# Mutating an antibody Fv against ribosome hibernation promoting factor

Our target was a ribosome hibernation promoting factor from Planctomycetota, possibly a single domain of it. The site was a largely helical surface, rich in charged side chains with a few hydrophobic ones among them.

The target sequence: MQLTVKSRHVEVPEEIRKYAETKASKLPRFLDRISAIEFVLDQESDLWTAELIVKVDRASDFVAKETGPDRYALIDSIVEKVERQLIRHKEKVKDHHPRQNH

The starting Fv: VH: QVQLQQSGPELVKPGASVKISCKASGYTFTNYEMNWVKQRPGQGLEWIGRIIPLFGTANYSEKFKGKATLTADKSSSTAYMHLSSLTSVDSAVYFCARHPFKSKPTDDSDYWGQGTSVTVSS VL: DILLTQSPAILSVSPGERVSLSCRASQSVIFALHWYQQRTNGSPRPLIKYASLLESGIPSRFSGSGSGTDFTLNINSVESEDIADYFCQQDLLKTETFGAGTKLELK

The predicted pose of the binder on its target:
């Protein structure tokens, strides 16, 4: 499983990279088949765009993207958005294939 | 106050099974994961596995697949570990430990139970 | 599984000494490296989370550093109450492992 933080146009400072990696480090506990976690952070004028892509074996990606002035707040927000998507996904899987004795 | 209260010592014979409980209080049980750790006398710590009560799902160390089964009861805020087919190498102290699993936990602190001693003797 | 190698296995010190305990991972764990103290007959006590964040109630003489594969726990001035076993633990992704520990003892 790969966890990467990259940018198409700027260097990602170590502090921001570490923050993003830390915030995403437990996402694989939400879903077993996660194969990659990718942050893309870019600056456009005075605003930053942050994208989180969670790749899953044999399934669609989970994606969140936001634009705003604060990189830390963007990372927090897109990680929470993906967490909610993963929780909803787990609830759907449970409903279609309910486990006994839960 | 967060507390993890484990069940008492077990003295059992080879081939038996045991079920250890870890009762949680002072926090929302489904907001955290519960880990289980083995420690043989004079030895280090071994991770057995984790259960996430919110999902009812568990992950295991390869060494403990088939030996340990983790369950959780949300209504009683209690995690359980069942150990099967006990032998002398299963004699150890077993700990439960609460860890956060979400990116923004209300309380980011780790808490450990007092340990449960299991002795397998003939 | 990610192997954690702790060194030294045993460290004998006098009170007041500065000590450094090493934990090396067989592959990168980024910051998912945590430190625990365990006194004789006690439960593991969390000291440091995510390589460098001091747990609540832990004295400031403890500090942690590192990322990736190389991590260090420092005790600035060892006190007699610090005599214990020290373990590193990684929890990156779905599986976790512990190092074998370092025993800190008095000379």
């Amino acid at each position: 499983m790969q966890l990467t933080v990259k940018s198409r146009h700027v260097e990602v400072p170590e502090e921001i990279r570490k923050y993003a990696e830390t915030k995403a480090s437990k996402l694989p506990r939400f879903l077993d088949r996660i194969s990659a976690i990718e942050f893309v952070l870019d600056q456009e004028s005075d605003l930053w765009t942050a994208e989180l892509i969670v790749k899953v074996d044999r399934a669609s990606d989970f994606v969140a993207k936001e634009t705003g002035p604060d990189r830390y707040a963007l990372i927090d927000s897109i990680v929470e958005k993906v967490e909610r998507q993963l929780i909803r996904h787990k609830e759907k899987v449970k409903d279609h294939h309910p486990r006994q004795n839960h | 106050q967060v507390q993890l209260q484990q069940s008492g010592p077990e003295l059992v014979k080879p081939g038996a099974s045991v079920k250890i409980s870890c009762k949680a209080s002072g926090y929302t049980f489904t907001n955290y994961e519960m880990n289980w750790v083995k420690q043989r006398p004079g030895q280090g710590l071994e991770w057995i596995g984790r259960i996430i009560p919110l999902f009812g799902t568990a992950n295991y160390s390869e060494k403990f697949k088939g030996k340990a089964t983790l369950t959780a009861d949300k209504s009683s805020s209690t995690a359980y570990m069942h150990l099967s087919s006990l032998t002398s190498v299963d004699s150890a102290v077993y700990f439960c430990a609460r860890h956060p699993f979400k990116s923004k936990p209300t309380d980011d602190s780790d808490y450990w139970g007092q340990g449960t001693s299991v002795t397998v003797s003939s | 599984d990610i192997l954690l190698t702790q060194s030294p296995a045993i460290l004998s010190v006098s009170p007041g000494e500065r000590v450094s305990l090493s934990c090396r991972a067989s592959q990168s764990v980024i910051f998912a490296l945590h430190w625990y103290q365990q006194r004789t007959n006690g439960s593991p006590r969390p000291l440091i989370k995510y390589a460098s964040l001091l747990e609540s109630g832990i004295p400031s003489r403890f500090s942690g550093s590192g990322s990736g594969t190389d991590f260090t726990l420092n005790i600035n001035s060892v006190e007699s109450e610090d005599i214990a076993d020290y373990f590193c633990q990684q929890d990156l992704l779905k599986t976790e492992t512990f190092g074998a520990g370092t025993k800190l003892e008095l000379k």

Every structure here was a model, and every effect on binding was predicted from those models rather than measured. Numbering runs sequentially along each chain. Fv residues carry VH or VL, and unlabelled residues belong to the target.

At the start, R29 formed salt bridges with VH E33 and VL E96 and packed against VH R50 and VH I52. Nearby, VH F55 covered F30, I87 and K90, while CDR-H3 reached K23, K26, E80 and E83. This Fv was our first reference, and each design was built on, and compared with, the best so far.

## VH S103→W, VL I30→M and VL E96→W

This design scored far below the reference and had no reliable pose. In CDR-H3, VH S103 had hydrogen-bonded to K23 and E83. VL I30 had rested on E21, and VL E96 had paired with R29. Putting bulky tryptophans at polar contacts may have crowded the interface.

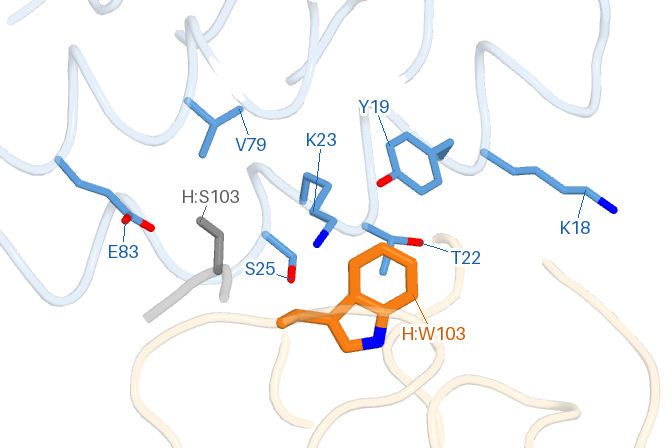
VH S103→W laid onto the earlier pose near K23, V79 and E83, with the old side chain gray, the new one orange and target residues blue. Dashes in these pictures mark polar contacts in a single prediction; some don't hold up in repeat predictions, and the text doesn't count them.

## VH T57→S and VL F31→L

The modelled interface improved, and this pair became the reference. VH position 57, in CDR-H2, only grazed K90 before and after. In CDR-L1, VL L31 kept the phenylalanine's packing on K18 and added packing and a backbone hydrogen bond with T22. The smaller side chain perhaps let the loop settle closer, although neither mutation was tested alone.

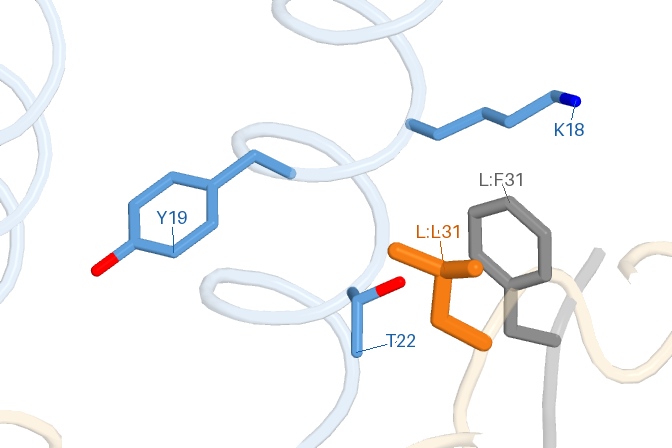
VL F31→L beside K18, Y19 and T22.

## VH E33→K, VL L93→I and VL K94→R

These mutations were predicted to be strongly deleterious, and the pose shifted. Reversing the charge at VH position 33, in CDR-H1, traded the R29 salt bridge for one with D76, close to the like-charged K23. In CDR-L3, VL I93 lost the leucine's contact with S25 and its backbone bond to R29. VL K94 had held P28 and D32, whereas the arginine paired with E83. The new salt bridges apparently could not replace the original arrangement.

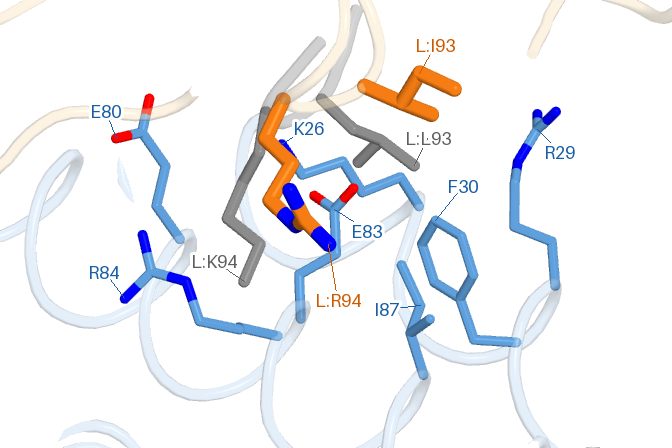
VL K94→R and VL L93→I near K26, R29 and E83, with the old binder laid onto the new pose.

## VH E33→W, VH S103→R and VL Y50→N

Here we got a design expected to be a much weaker binder, with no dependable pose. It gave up the acid facing R29, the serine bonded to E83, and the CDR-L2 tyrosine lying on T22. Arginine might seem a good partner for E83, but it is long, and K23 was also close.

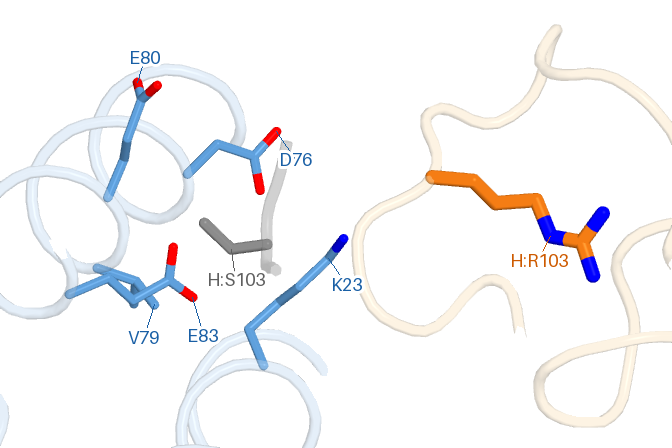
VH S103→R laid onto the earlier pose among K23, E80 and E83.

## VH K104→M and VL L92→E

The pair scored far below the reference, and no pose could be trusted. In CDR-H3, methionine removed the charge with which VH K104 had paired with E80. In CDR-L3, glutamate put a charge where VL L92 had packed on S25. Burying an acid is often costly, but without a pose the cause stayed uncertain.

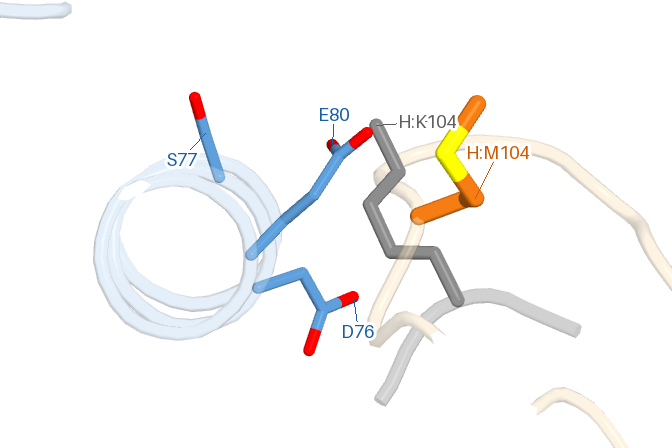
VH K104→M beside D76, S77 and E80.

## VH E33→D, VH I52→T and VL E96→S

The modelled interface deteriorated. All three positions had touched R29, the acids through salt bridges and the isoleucine through packing, and none of the replacements held a steady target contact. Aspartate kept the charge but is one carbon shorter than glutamate, so reach may have mattered too.

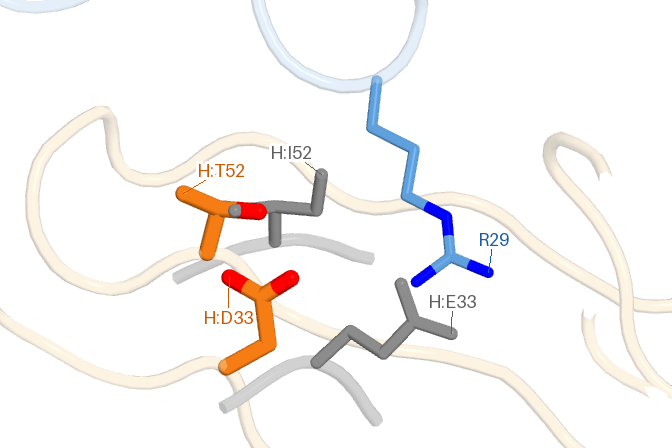
VH E33→D and VH I52→T around R29.

## VH E33→F, VH K104→S and VL L93→G

This combination was predicted to be deleterious. VH F33 packed on R29 but could not pair with its charge, and the VL E96 salt bridge went too. VH S104 lost the E80 salt bridge and merely brushed D76. VL G93 kept the backbone bond to R29 but had no side chain to lay on S25. Any of these losses could have contributed.

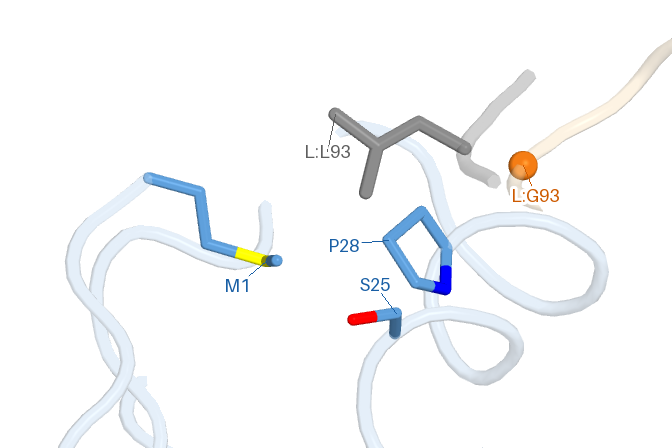
VL L93→G near M1, S25 and P28.

## VH F101→L, VH K104→S and VL I30→V

The design scored above the reference and replaced it. In CDR-H3, VH L101 still packed on F30, and in CDR-L1, VL V30 still packed on K18 and E21. VH S104 exchanged the E80 salt bridge for a hydrogen bond to K23, and VH L54 gained a backbone bond to the target's K94.

Notice that this same serine had just appeared in a losing design, so the company it kept mattered. The VL E96 salt bridge also faded here, which suggested it was dispensable.

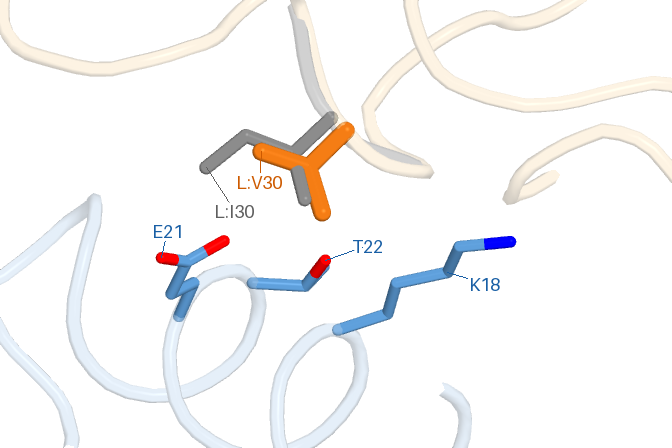
VL I30→V beside K18, E21 and T22.

## VH F55→L, VH G56→L and VL E96→W

We saw the modelled interface deteriorate sharply. In CDR-H2, VH F55 had spanned F30, I87 and K90, but leucine reached only K90. VH L56 just skimmed the target's K94, where glycine had made no lasting contact, and VL W96 lost even a faint touch on R29. Uncovering the hydrophobic patch was a plausible cost.

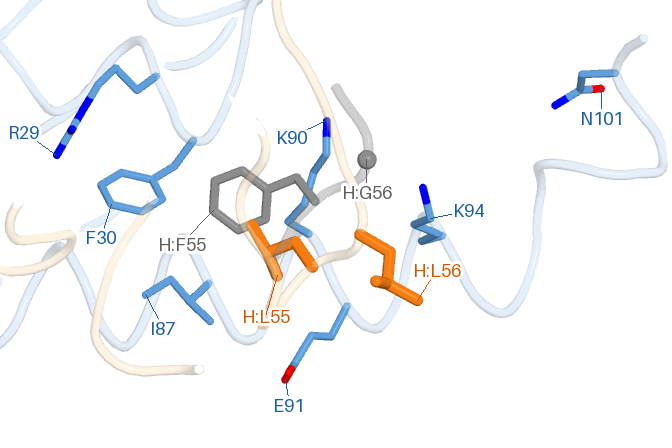
VH F55→L and VH G56→L near F30, I87, K90 and the target's K94.

## VH S57→H, VH L101→P and VL L31→I

This was expected to be a weaker binder, and its pose moved. VH H57 gained a bond to the R29 backbone and packing on K90. However, VH P101 left F30, and neighbouring VH P100 lost its backbone bond to K26. VL I31 added packing on Y19 but dropped the backbone bond to T22. Proline and β-branched isoleucine both restrict the backbone, which may have distorted these loops.

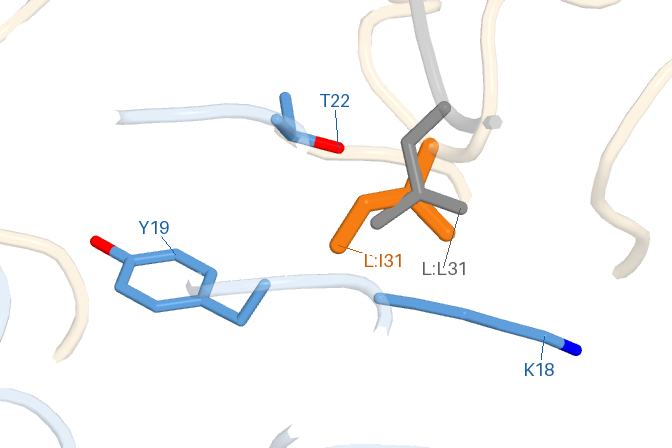
VL L31→I beside K18, Y19 and T22.

## VH R50→K, VH I52→S and VH N59→T

These CDR-H2 mutations were predicted to be highly deleterious. VH K50 kept a positive charge near R29 but lost the arginine's packing against it. VH S52 lost the isoleucine's packing, and VH T59 lost the asparagine's light touch. R29 seemed to need snug neighbours as well as an opposite charge.

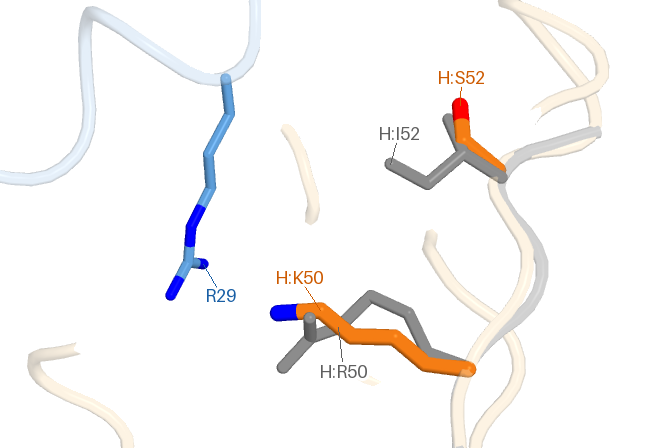
VH R50→K and VH I52→S around R29, with the old binder laid onto the new pose.

## VL Y50→H, VL D91→Q and VL L93→D

The design scored below the reference. VL H50 still packed on T22, and both CDR-L3 positions kept their backbone bonds to R29, but VL D93 no longer packed on S25. Salt bridges appeared from VH E33 to K26 and from VL E96 to R29, while VH S104 let go of K23. The contacts did not clearly explain the decline.

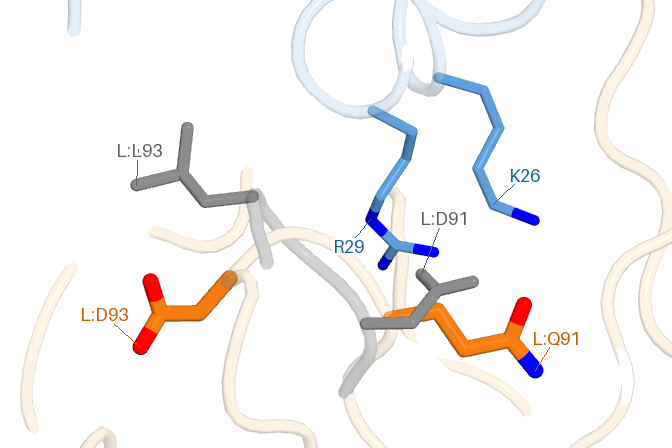
VL L93→D and VL D91→Q near K26 and R29, with the old binder laid onto the new pose.

## VH F55→L and VL K94→E

A much weaker binder was predicted. VH L55 again missed F30 and I87, although it made a backbone bond to the target's K94. VL E94 lost the lysine's salt bridge to D32, which an acid would tend to repel, and only grazed P28 and R29.

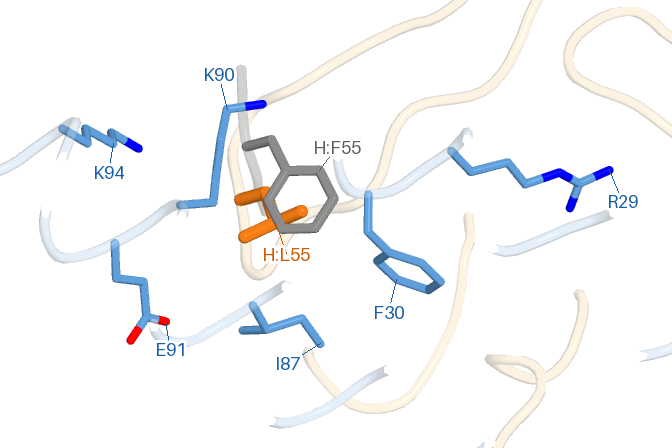
VH F55→L near F30, I87 and K90.

## VH G56→Y and VL K94→T

The modelled interface deteriorated badly. VH Y56 gained packing on the target's K94, and VL T94 packed on P28 and R29, but the D32 salt bridge was gone. That loss was shared by every replacement of VL K94. Still, both replacements of VH G56 also came in poor designs, so its flexibility may have mattered.

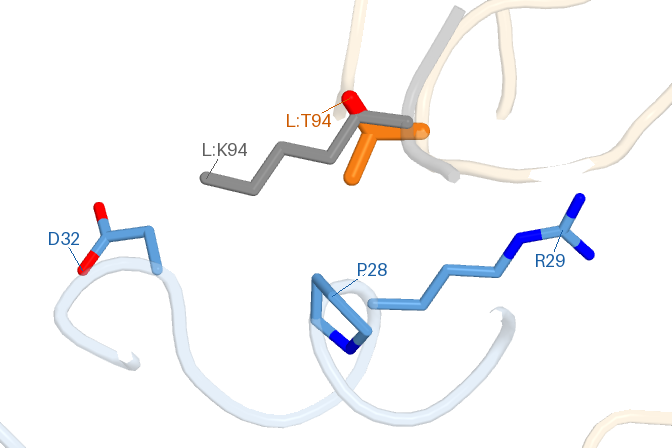
VL K94→T beside P28, R29 and D32.

## VL Y50→K and VL L92→F

The pair was predicted to be beneficial and became the reference. VL F92 kept the leucine's packing on S25 and extended to L3, while VL L93 regained P28. VL K50 gave up the tyrosine's contact with T22 and sat near the like-charged K23. The broader hydrophobic contact was the likelier source of the gain, though the two mutations were never separated.

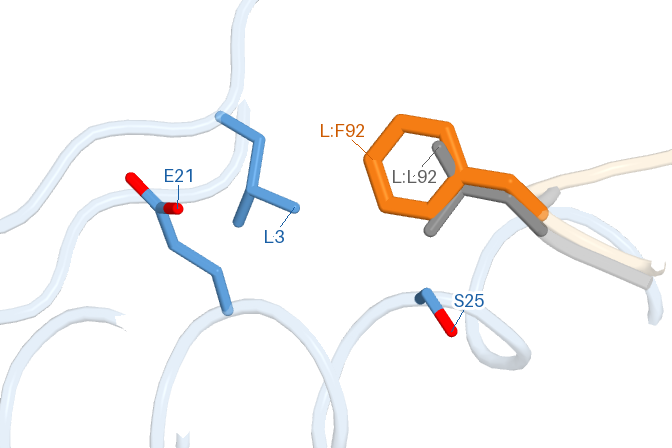
VL L92→F near L3, E21 and S25.

## The resulting Fv

That design was the best overall, scoring far above the start with a confidently modelled interface. It carried VH T57→S, F101→L and K104→S, together with VL I30→V, F31→L, Y50→K and L92→F.

Its sequence: VH: QVQLQQSGPELVKPGASVKISCKASGYTFTNYEMNWVKQRPGQGLEWIGRIIPLFGSANYSEKFKGKATLTADKSSSTAYMHLSSLTSVDSAVYFCARHPLKSSPTDDSDYWGQGTSVTVSS VL: DILLTQSPAILSVSPGERVSLSCRASQSVVLALHWYQQRTNGSPRPLIKKASLLESGIPSRFSGSGSGTDFTLNINSVESEDIADYFCQQDFLKTETFGAGTKLELK

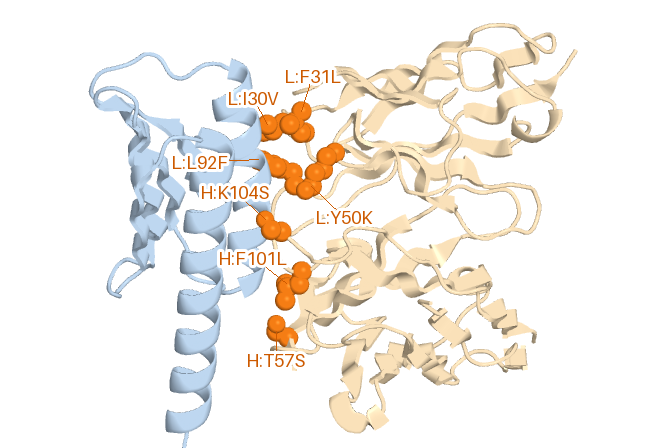
The final complex, with the target pale blue, the binder pale orange and side chains that differ from the start as orange spheres.

## What this target wants

Because mutations came in groups, these preferences are inferences. The predictions favored enclosing R29, with glutamate at VH 33 for its charge, VH R50 and VH I52 for packing, and CDR-L3 for backbone bonds. They also favored an aromatic ring at VH 55 over F30 and I87, leucine at VH 101 on F30, and lysine at VL 94 for P28 and D32.

Around that core, the favored design had small polar serines at VH 103 and 104 facing K23, E80 and E83. Compact aliphatic residues at VL 30 and 31 met K18, E21 and T22, and phenylalanine and leucine at VL 92 and 93 covered the patch formed by M1, L3, S25 and P28.

The predictions argued against bulk at VH 56 or 103, proline at VH 101, acids at VL 92 to 94, and smaller side chains in the CDR-H2 cluster around R29. Fresh salt bridges did not rescue designs that gave up established contacts.